# Side-chain requirements of a minibinder for a UspA domain protein

The target is a UspA domain-containing protein from Anaerolineae, and the sequence used may be a single domain of it. The site spans strands, loops and a short helical stretch, mixing aromatic and aliphatic side chains with lysines.

Target sequence: MAKSYTLEAGEKASQVMVGTAHTLMWGDLVTKEQIPVAAFLNTLAEDFVPLHDVKILFLAPTQQMPPVERQTVHVKLEEILMFFEMAGTEPVPEETHVRRLEPVEAILGSFHLEGSILKSPLANLHTMLLVSKDPYLHLYQGSVRHVAKPWLGTMAANVILVRRENLIMAVR

Starting binder, 71 residues: PKVKVAAKDAENALEVMQTYLDIQLSRGGVDVISDSKPGEPAIYDFKDKEDAKNFKLALKDLRNIDYEDVG

Co-folded model of the target and the binder:
């Protein structure tokens, strides 16, 4: 199908999954070629994320409806609870003696996630969360389910960005 | 496992299938074979029984489509 948008020189398009409190959306994110998708949300200077050729699934259980389609939507950055590149190939960080992948569970509203955070083995989870300043944390080798829509199954990505502000997290 | 949908619902079931395929792209897609002819029931043959279960739930949740398990 023809795209509803045009890439300019130095741009790329990546398919992304975006979860908010009440929607699951998937569509195309346009970024500058040098910006990894996993870095995008923490480097964005603007308050809104434009997505193109988007399907919007409403997660509220009150009415059965198929996804709606839109050519462009603007998603307020602070509304994004979780975000990942669909079929992304971003490498998982290599563990070292000073940086380890620690298994965690995370809850963001009705999204339940499992994965790993990269932290010093000398720091506990509380300290790591206290000193991190980015609005989104990276959950590596992540999986996500939605408690109200179990048919979504388990979605997975090498890295899932999770909103620090809304986060409930526990070591597994 | 095989999931059968009546001919009257086949077009809407394909839409549900496409939605499920889109969502599952993040984990490498869905191993499914479809045999659909105009005017006939649609049959979806899943390798993974969890995918078949989720598709049946999606049929109900998105379009209230009835189905039959046929092997």
């Amino acid at each position: 199908m023809a795209k509803s948008y045009t890439l300019e020189a130095g741009e790329k398009a990546s398919q992304v999954m975006v979860g908010t409190a009440h929607t699951l959306m998937w569509g195309d994110l346009v970024t500058k070629e040098q910006i990894p998708v996993a870095a995008f949300l923490n480097t964005l200077a603007e308050d809104f994320v434009p997505l193109h050729d988007v399907k919007i699934l409403f997660l509220a259980p009150t009415q059965q409806m198929p996804p709606v389609e839109r050519q462009t939507v603007h998603v307020k950055l602070e509304e994004i609870l979780m975000f990942f590149e669909m079929a992304g190939t971003e490498p998982v960080p290599e563990e070292t003696h000073v940086r380890r992948l620690e298994p965690v569970e995370a809850i963001l509203g009705s999204f339940h996630l499992e994965g790993s955070i990269l932290k010093s083995p000398l720091a506990n989870l509380h300290t790591m969360l206290l000193v991190s300043k980015d609005p989104y944390l990276h959950l590596y080798q992540g999986s996500v389910r939605h408690v109200a829509k179990p048919w979504l199954g388990t979605m997975a990505a090498n890295v899932i960005l999770v909103r620090r502000e809304n986060l409930i997290m526990a070591v597994r | 496992p095989k999931v059968k949908v009546a001919a009257k619902d086949a077009e809407n079931a394909l839409e549900v299938m496409q939605t499920y395929l889109d969502i599952q792209l993040s984990r490498g897609g869905v191993d499914v074979i479809s045999d659909s002819k105009p005017g006939e029931p649609a049959i979806y043959d899943f390798k993974d029984k969890e995918d078949a279960k989720n598709f049946k739930l999606a049929l109900k949740d998105l379009r209230n489509i009835d189905y039959e398990d046929v092997g």

The binder's helix 1 lies against target Trp26, Lys55, Met86 and Leu152, while helix 2 meets Lys149, Trp151 and the Gln64–Pro67 loop. All structures and binding outcomes here are predictions, with no measured affinities behind them. Each variant carries two swaps in the binder and is compared with the parent sequence, the best design up to that point.

## The two helices and the target's tryptophans

In the Glu15Pro/Asp22Asn variant, predicted recognition of the target is far poorer than in the parent sequence. Asp22, in helix 1, forms a salt bridge with target Lys55 and a hydrogen bond to Trp26, whereas neutral Asn22 merely rests against Trp26. Position 15 makes no steady contact in either form, but proline may disturb the helix, so either swap could be responsible.

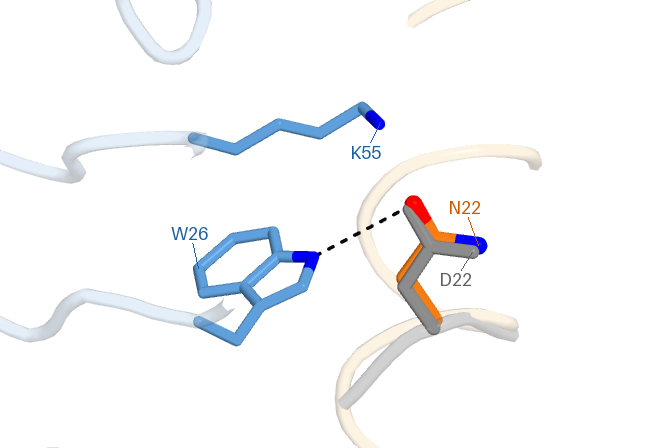
Asp22Asn beside Trp26 and Lys55, with the old side chain gray, the new one orange and target residues blue. Each close-up shows one of several predicted models, with close polar atoms joined by dashes; some don't hold up in repeat predictions, and the text doesn't count them.

For the Ala58Asn/Leu62Tyr variant, the modelled interface binds worse. Both helix 2 positions still touch target Trp151, Tyr62 gains a backbone hydrogen bond to Gln64, and binder Glu15 reaches Pro66. However, binder Tyr20 and Ile23 lose Trp151, and Ile23 also loses Leu152. The bulkier pair may push helix 1 away from this hydrophobic patch.

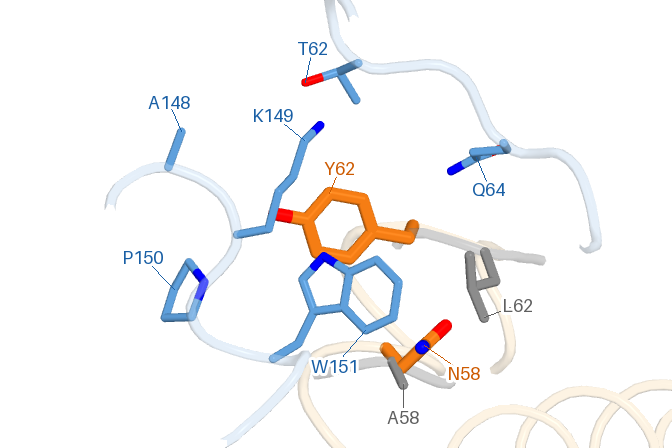
Leu62Tyr and Ala58Asn near target Gln64, Lys149 and Trp151, with the old binder laid onto the new pose.

The Asn54Trp/Leu62Met variant, modelled in complex with the target, is seemingly a much weaker binder. Both original residues lie against target Trp151. Trp54 extends to Pro150 and Gly153 as well, and Met62 to Pro66 and Pro67. This wider contact does not explain the decline.

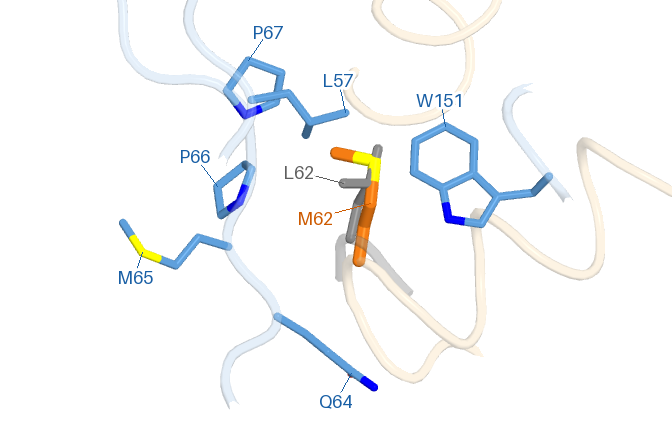
Leu62Met beside target Met65, Pro66, Pro67 and Trp151.

Put simply, Arg27Phe/Arg63Lys is expected to make the binder stick less tightly. Arg27 only grazes target Thr154 and Ala156, while Phe27 settles against Ala156. Lys63 keeps the arginine's contact with Pro66. No contact is clearly lost, so the cause remains uncertain.

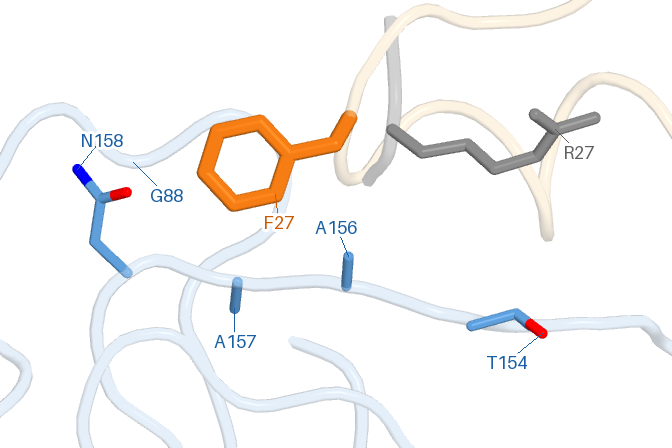
Arg27Phe near target Thr154, Ala156 and Asn158.

According to the prediction, Gln18Phe/Ile23Met makes the binder much worse at holding the target. Ile23, in helix 1, nestles among target Trp26, Trp151, Leu152 and Met155. Met23 gains Met17 but gives up Trp151 and Met155, and binder Thr19 loses Pro67. Phe18 finds no steady partner where glutamine brushed Lys55. Compact, branched isoleucine probably fits this hollow better than methionine.

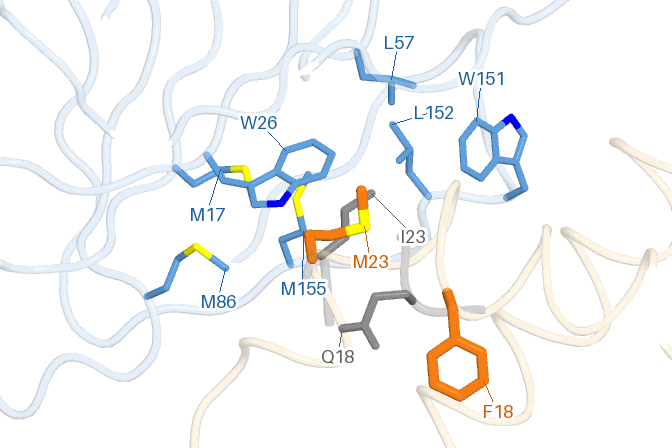
Ile23Met and Gln18Phe, with target Met17, Trp26, Trp151, Leu152 and Met155.

## Polar positions around the hydrophobic centre

In the Leu21Glu/Leu57Glu variant, predicted recognition of the target improves, and this becomes the parent sequence. Position 21, in helix 1, has no steady target contact before or after. Glu57, in helix 2, lies against target Trp151 as leucine did. These contacts leave the gain unexplained, although glutamate may suit partly exposed helical positions better than leucine.

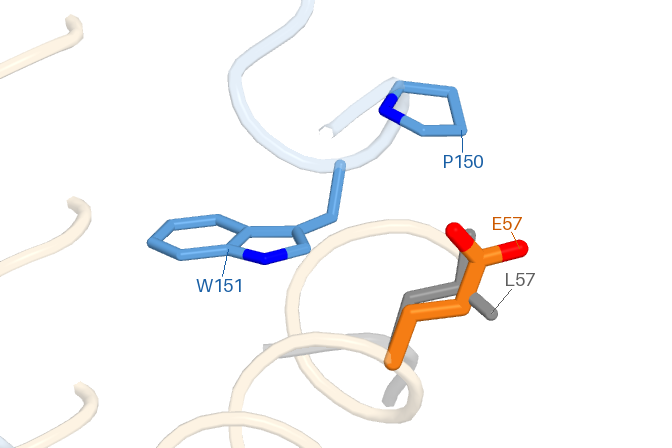
Leu57Glu beside target Pro150 and Trp151.

For the Asp22Ser/Gln24Met variant, the interface is computed to bind far worse, and no reliable complex emerges. Serine lacks the charge that pairs Asp22 with target Lys55. Methionine's side chain cannot reproduce the hydrogen bond from Gln24 to the backbone of target Leu152. Helix 1 plausibly loses both polar anchors.

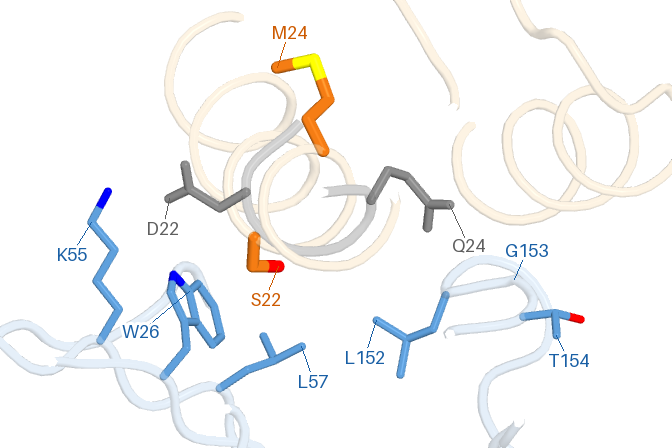
Asp22Ser and Gln24Met, with target Trp26, Lys55 and Leu152.

The Ile23Tyr/Asn54Ala variant is seemingly a far weaker binder in the model, and its placement on the target is uncertain. Tyrosine may be too large for the hollow that Ile23 fills between target Trp26 and Trp151. Alanine also offers less surface than Asn54 for meeting Trp151.

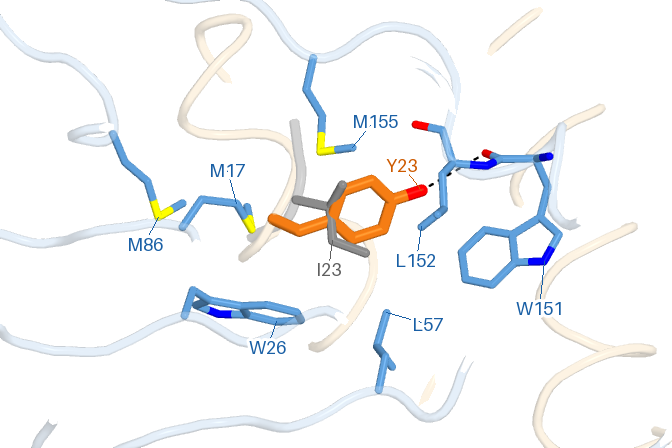
Ile23Tyr among target Trp26, Trp151, Leu152 and Met155.

Asp61Glu/Leu62Ile is expected to make the binder stick less tightly. Glu61, in helix 2, keeps the salt bridge to target Lys149 and the hydrogen bond to Trp151, but no longer lies snugly against the lysine. Ile62 still touches Pro66 and Trp151, yet loses the main-chain hydrogen bond that Leu62 makes with Met65 in the parent sequence. Side-chain length and branching therefore seem to matter here even when the chemistry is conserved.

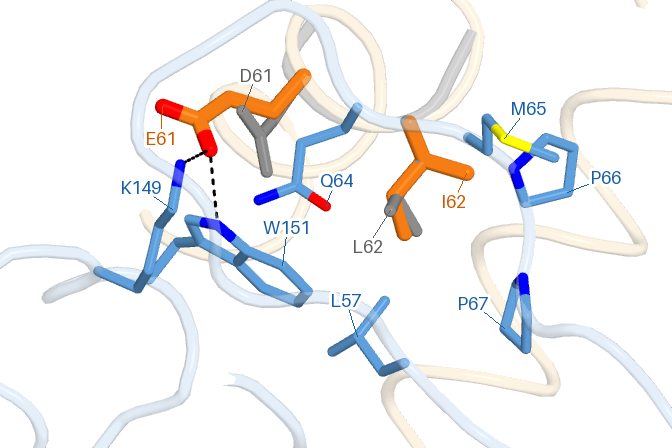
Asp61Glu and Leu62Ile near target Met65, Pro66, Lys149 and Trp151.

By prediction, Asp22Ile/Asn54Ile leaves the binder much worse at holding the target, with no dependable binding geometry. Isoleucine can supply neither the salt bridge to target Lys55 nor the hydrogen bond to Trp26 that Asp22 provides. The other swap replaces a small polar neighbour of Trp151 with a branched hydrocarbon and may also contribute.

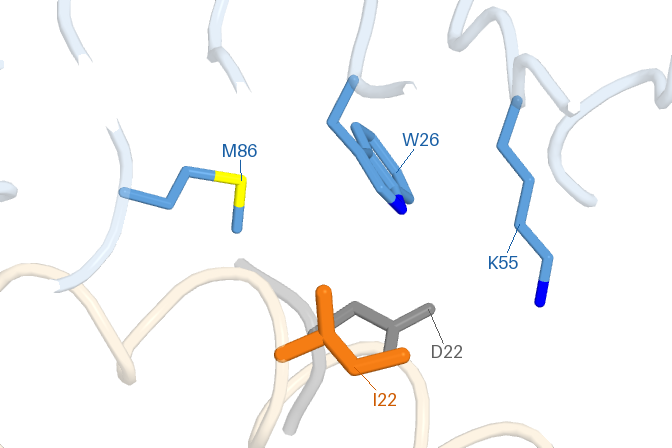
Asp22Ile near target Trp26, Lys55 and Met86.

## The Met86 flank, the Gln64–Pro67 loop and their neighbours

In the Leu25Met/Asn64Val variant, predicted recognition roughly equals that of the parent sequence, which is retained. Met25, in helix 1, rests on target Met86 as leucine does. Val64, in a binder loop, preserves the asparagine's contact with target Gln64. Both peripheral positions appear to allow some variation.

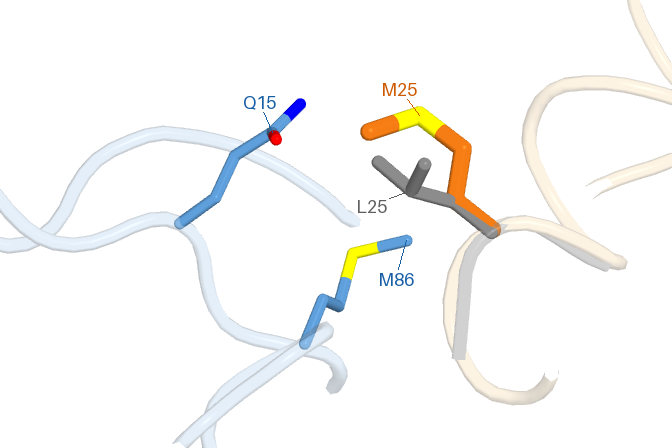
Leu25Met beside target Gln15 and Met86.

For the Tyr20Gly/Leu62Pro variant, the modelled interface binds far worse, and the complex cannot be placed with confidence. Glycine removes the ring that Tyr20 sets against target Trp151. Proline replaces a leucine that touches Pro66 and Trp151 and bonds to the Met65 backbone. Both new residues also tend to destabilise helices, so the fold itself may suffer.

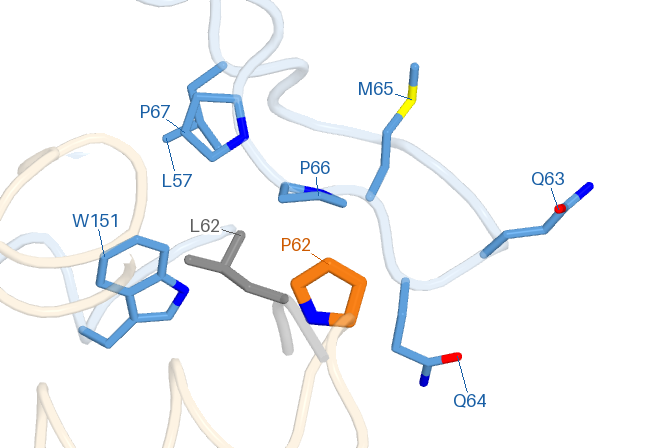
Leu62Pro near target Met65, Pro66 and Trp151, with the variant laid onto the earlier design's pose.

The Leu25Phe/Asn54Ile variant, modelled with the target, appears to be a much weaker binder. Phe25 keeps target Met86 and adds Ala87, Ile54 still touches Trp151, and binder Asn64 loses target Gln64. These modest shifts hardly account for so large a decline. Every variant that replaces Asn54 fares much worse, which suggests a preference for asparagine, although a second swap is always present.

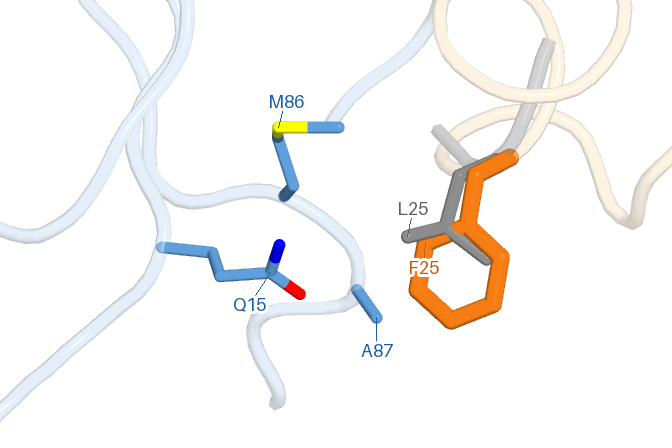
Leu25Phe beside target Gln15, Met86 and Ala87.

Put simply, Asp22Glu/Arg63Tyr is predicted to make the binder stick more tightly, and it becomes the parent sequence. Glu22 preserves the hydrogen bond to target Trp26 and the salt bridge to Lys55, and its longer chain now also lies against the lysine. Tyr63 takes over the contact with Pro66, and aromatic rings generally stack well on proline. The main-chain hydrogen bond to target Met65 passes from binder Leu62 to Asp61, Leu62 now nestles against Met65, and binder Asn64 loses Gln64. Either swap, or both, may produce the gain.

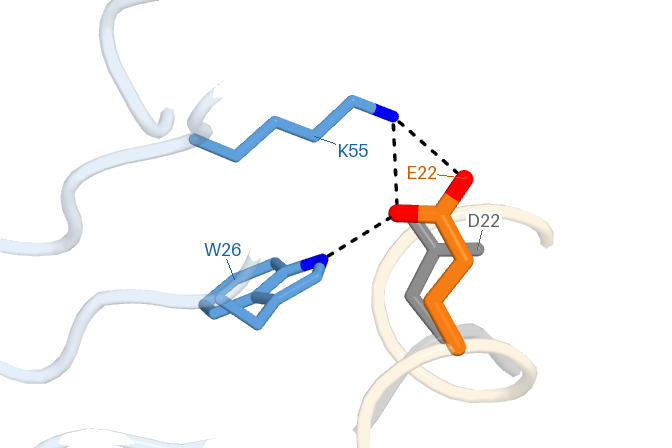
Asp22Glu beside target Trp26 and Lys55.

According to the prediction, Tyr44Phe/Asp61Ala makes the binder worse at holding the target. Position 44, in strand 3, has no steady target contact with either ring. Ala61 still touches target Trp151 but loses the hydrogen bond to it, the salt bridge to Lys149 and the backbone bond to Met65. Binder Tyr20, Ile23 and Leu62 also lose Trp151, Leu152 and Met65, respectively. Asp61 thus probably helps to position both helices.

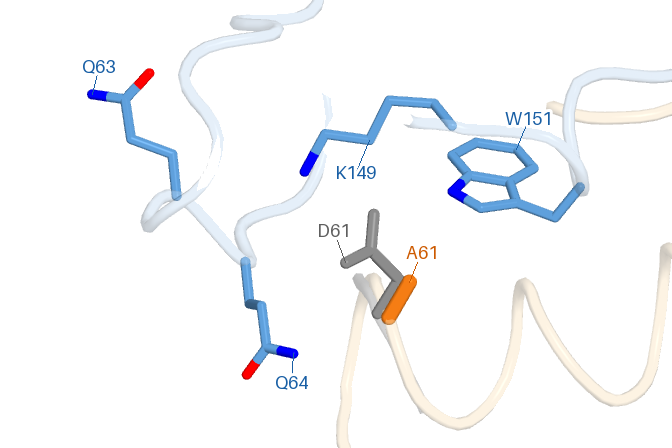
Asp61Ala near target Gln64, Lys149 and Trp151.

## The interface as a whole

The best design carries Leu21Glu/Asp22Glu/Leu57Glu/Arg63Tyr. It is predicted to bind far better than the starting design, and its interface is modelled with confidence.

Final binder: PKVKVAAKDAENALEVMQTYEEIQLSRGGVDVISDSKPGEPAIYDFKDKEDAKNFKEALKDLYNIDYEDVG

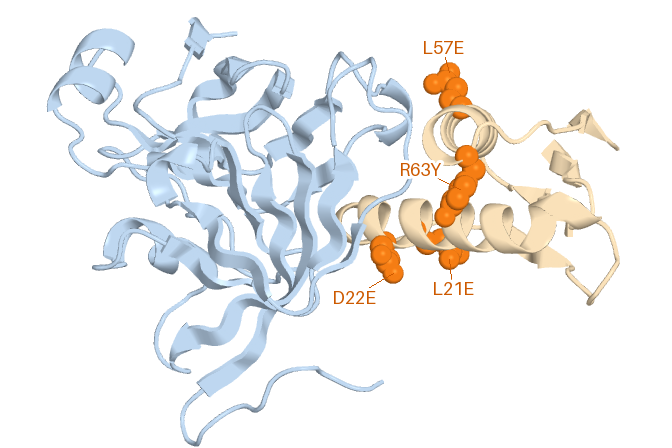
The final complex, with the target pale blue, the binder pale orange and the side chains that differ from the start as orange spheres.

The predictions favor a closely fitted hydrophobic centre with an acidic anchor on each helix, although paired swaps make each positional preference an inference. Binder Ile23 fills the space among target Trp26, Trp151, Leu152 and Met155, while Tyr20, Asn54, Ala58 and Leu62 surround Trp151. Position 22 calls for a carboxylate facing Lys55 and Trp26, with glutamate in the best design. Position 61 favors the shorter aspartate, facing Lys149 and Trp151.

At the margins, binder Gln24 and Ser26 bond to the target backbone, and leucine or methionine at 25 covers Met86. Tyrosine suits position 63 against Pro66, and glutamate suits 21 and 57. The predictions argue against neutralising either anchor, replacing Asn54, Ile23 or Leu62, and placing proline or glycine in the helices. They also discourage adding bulk merely to touch more of the target, since several variants with wider contacts are expected to bind less well.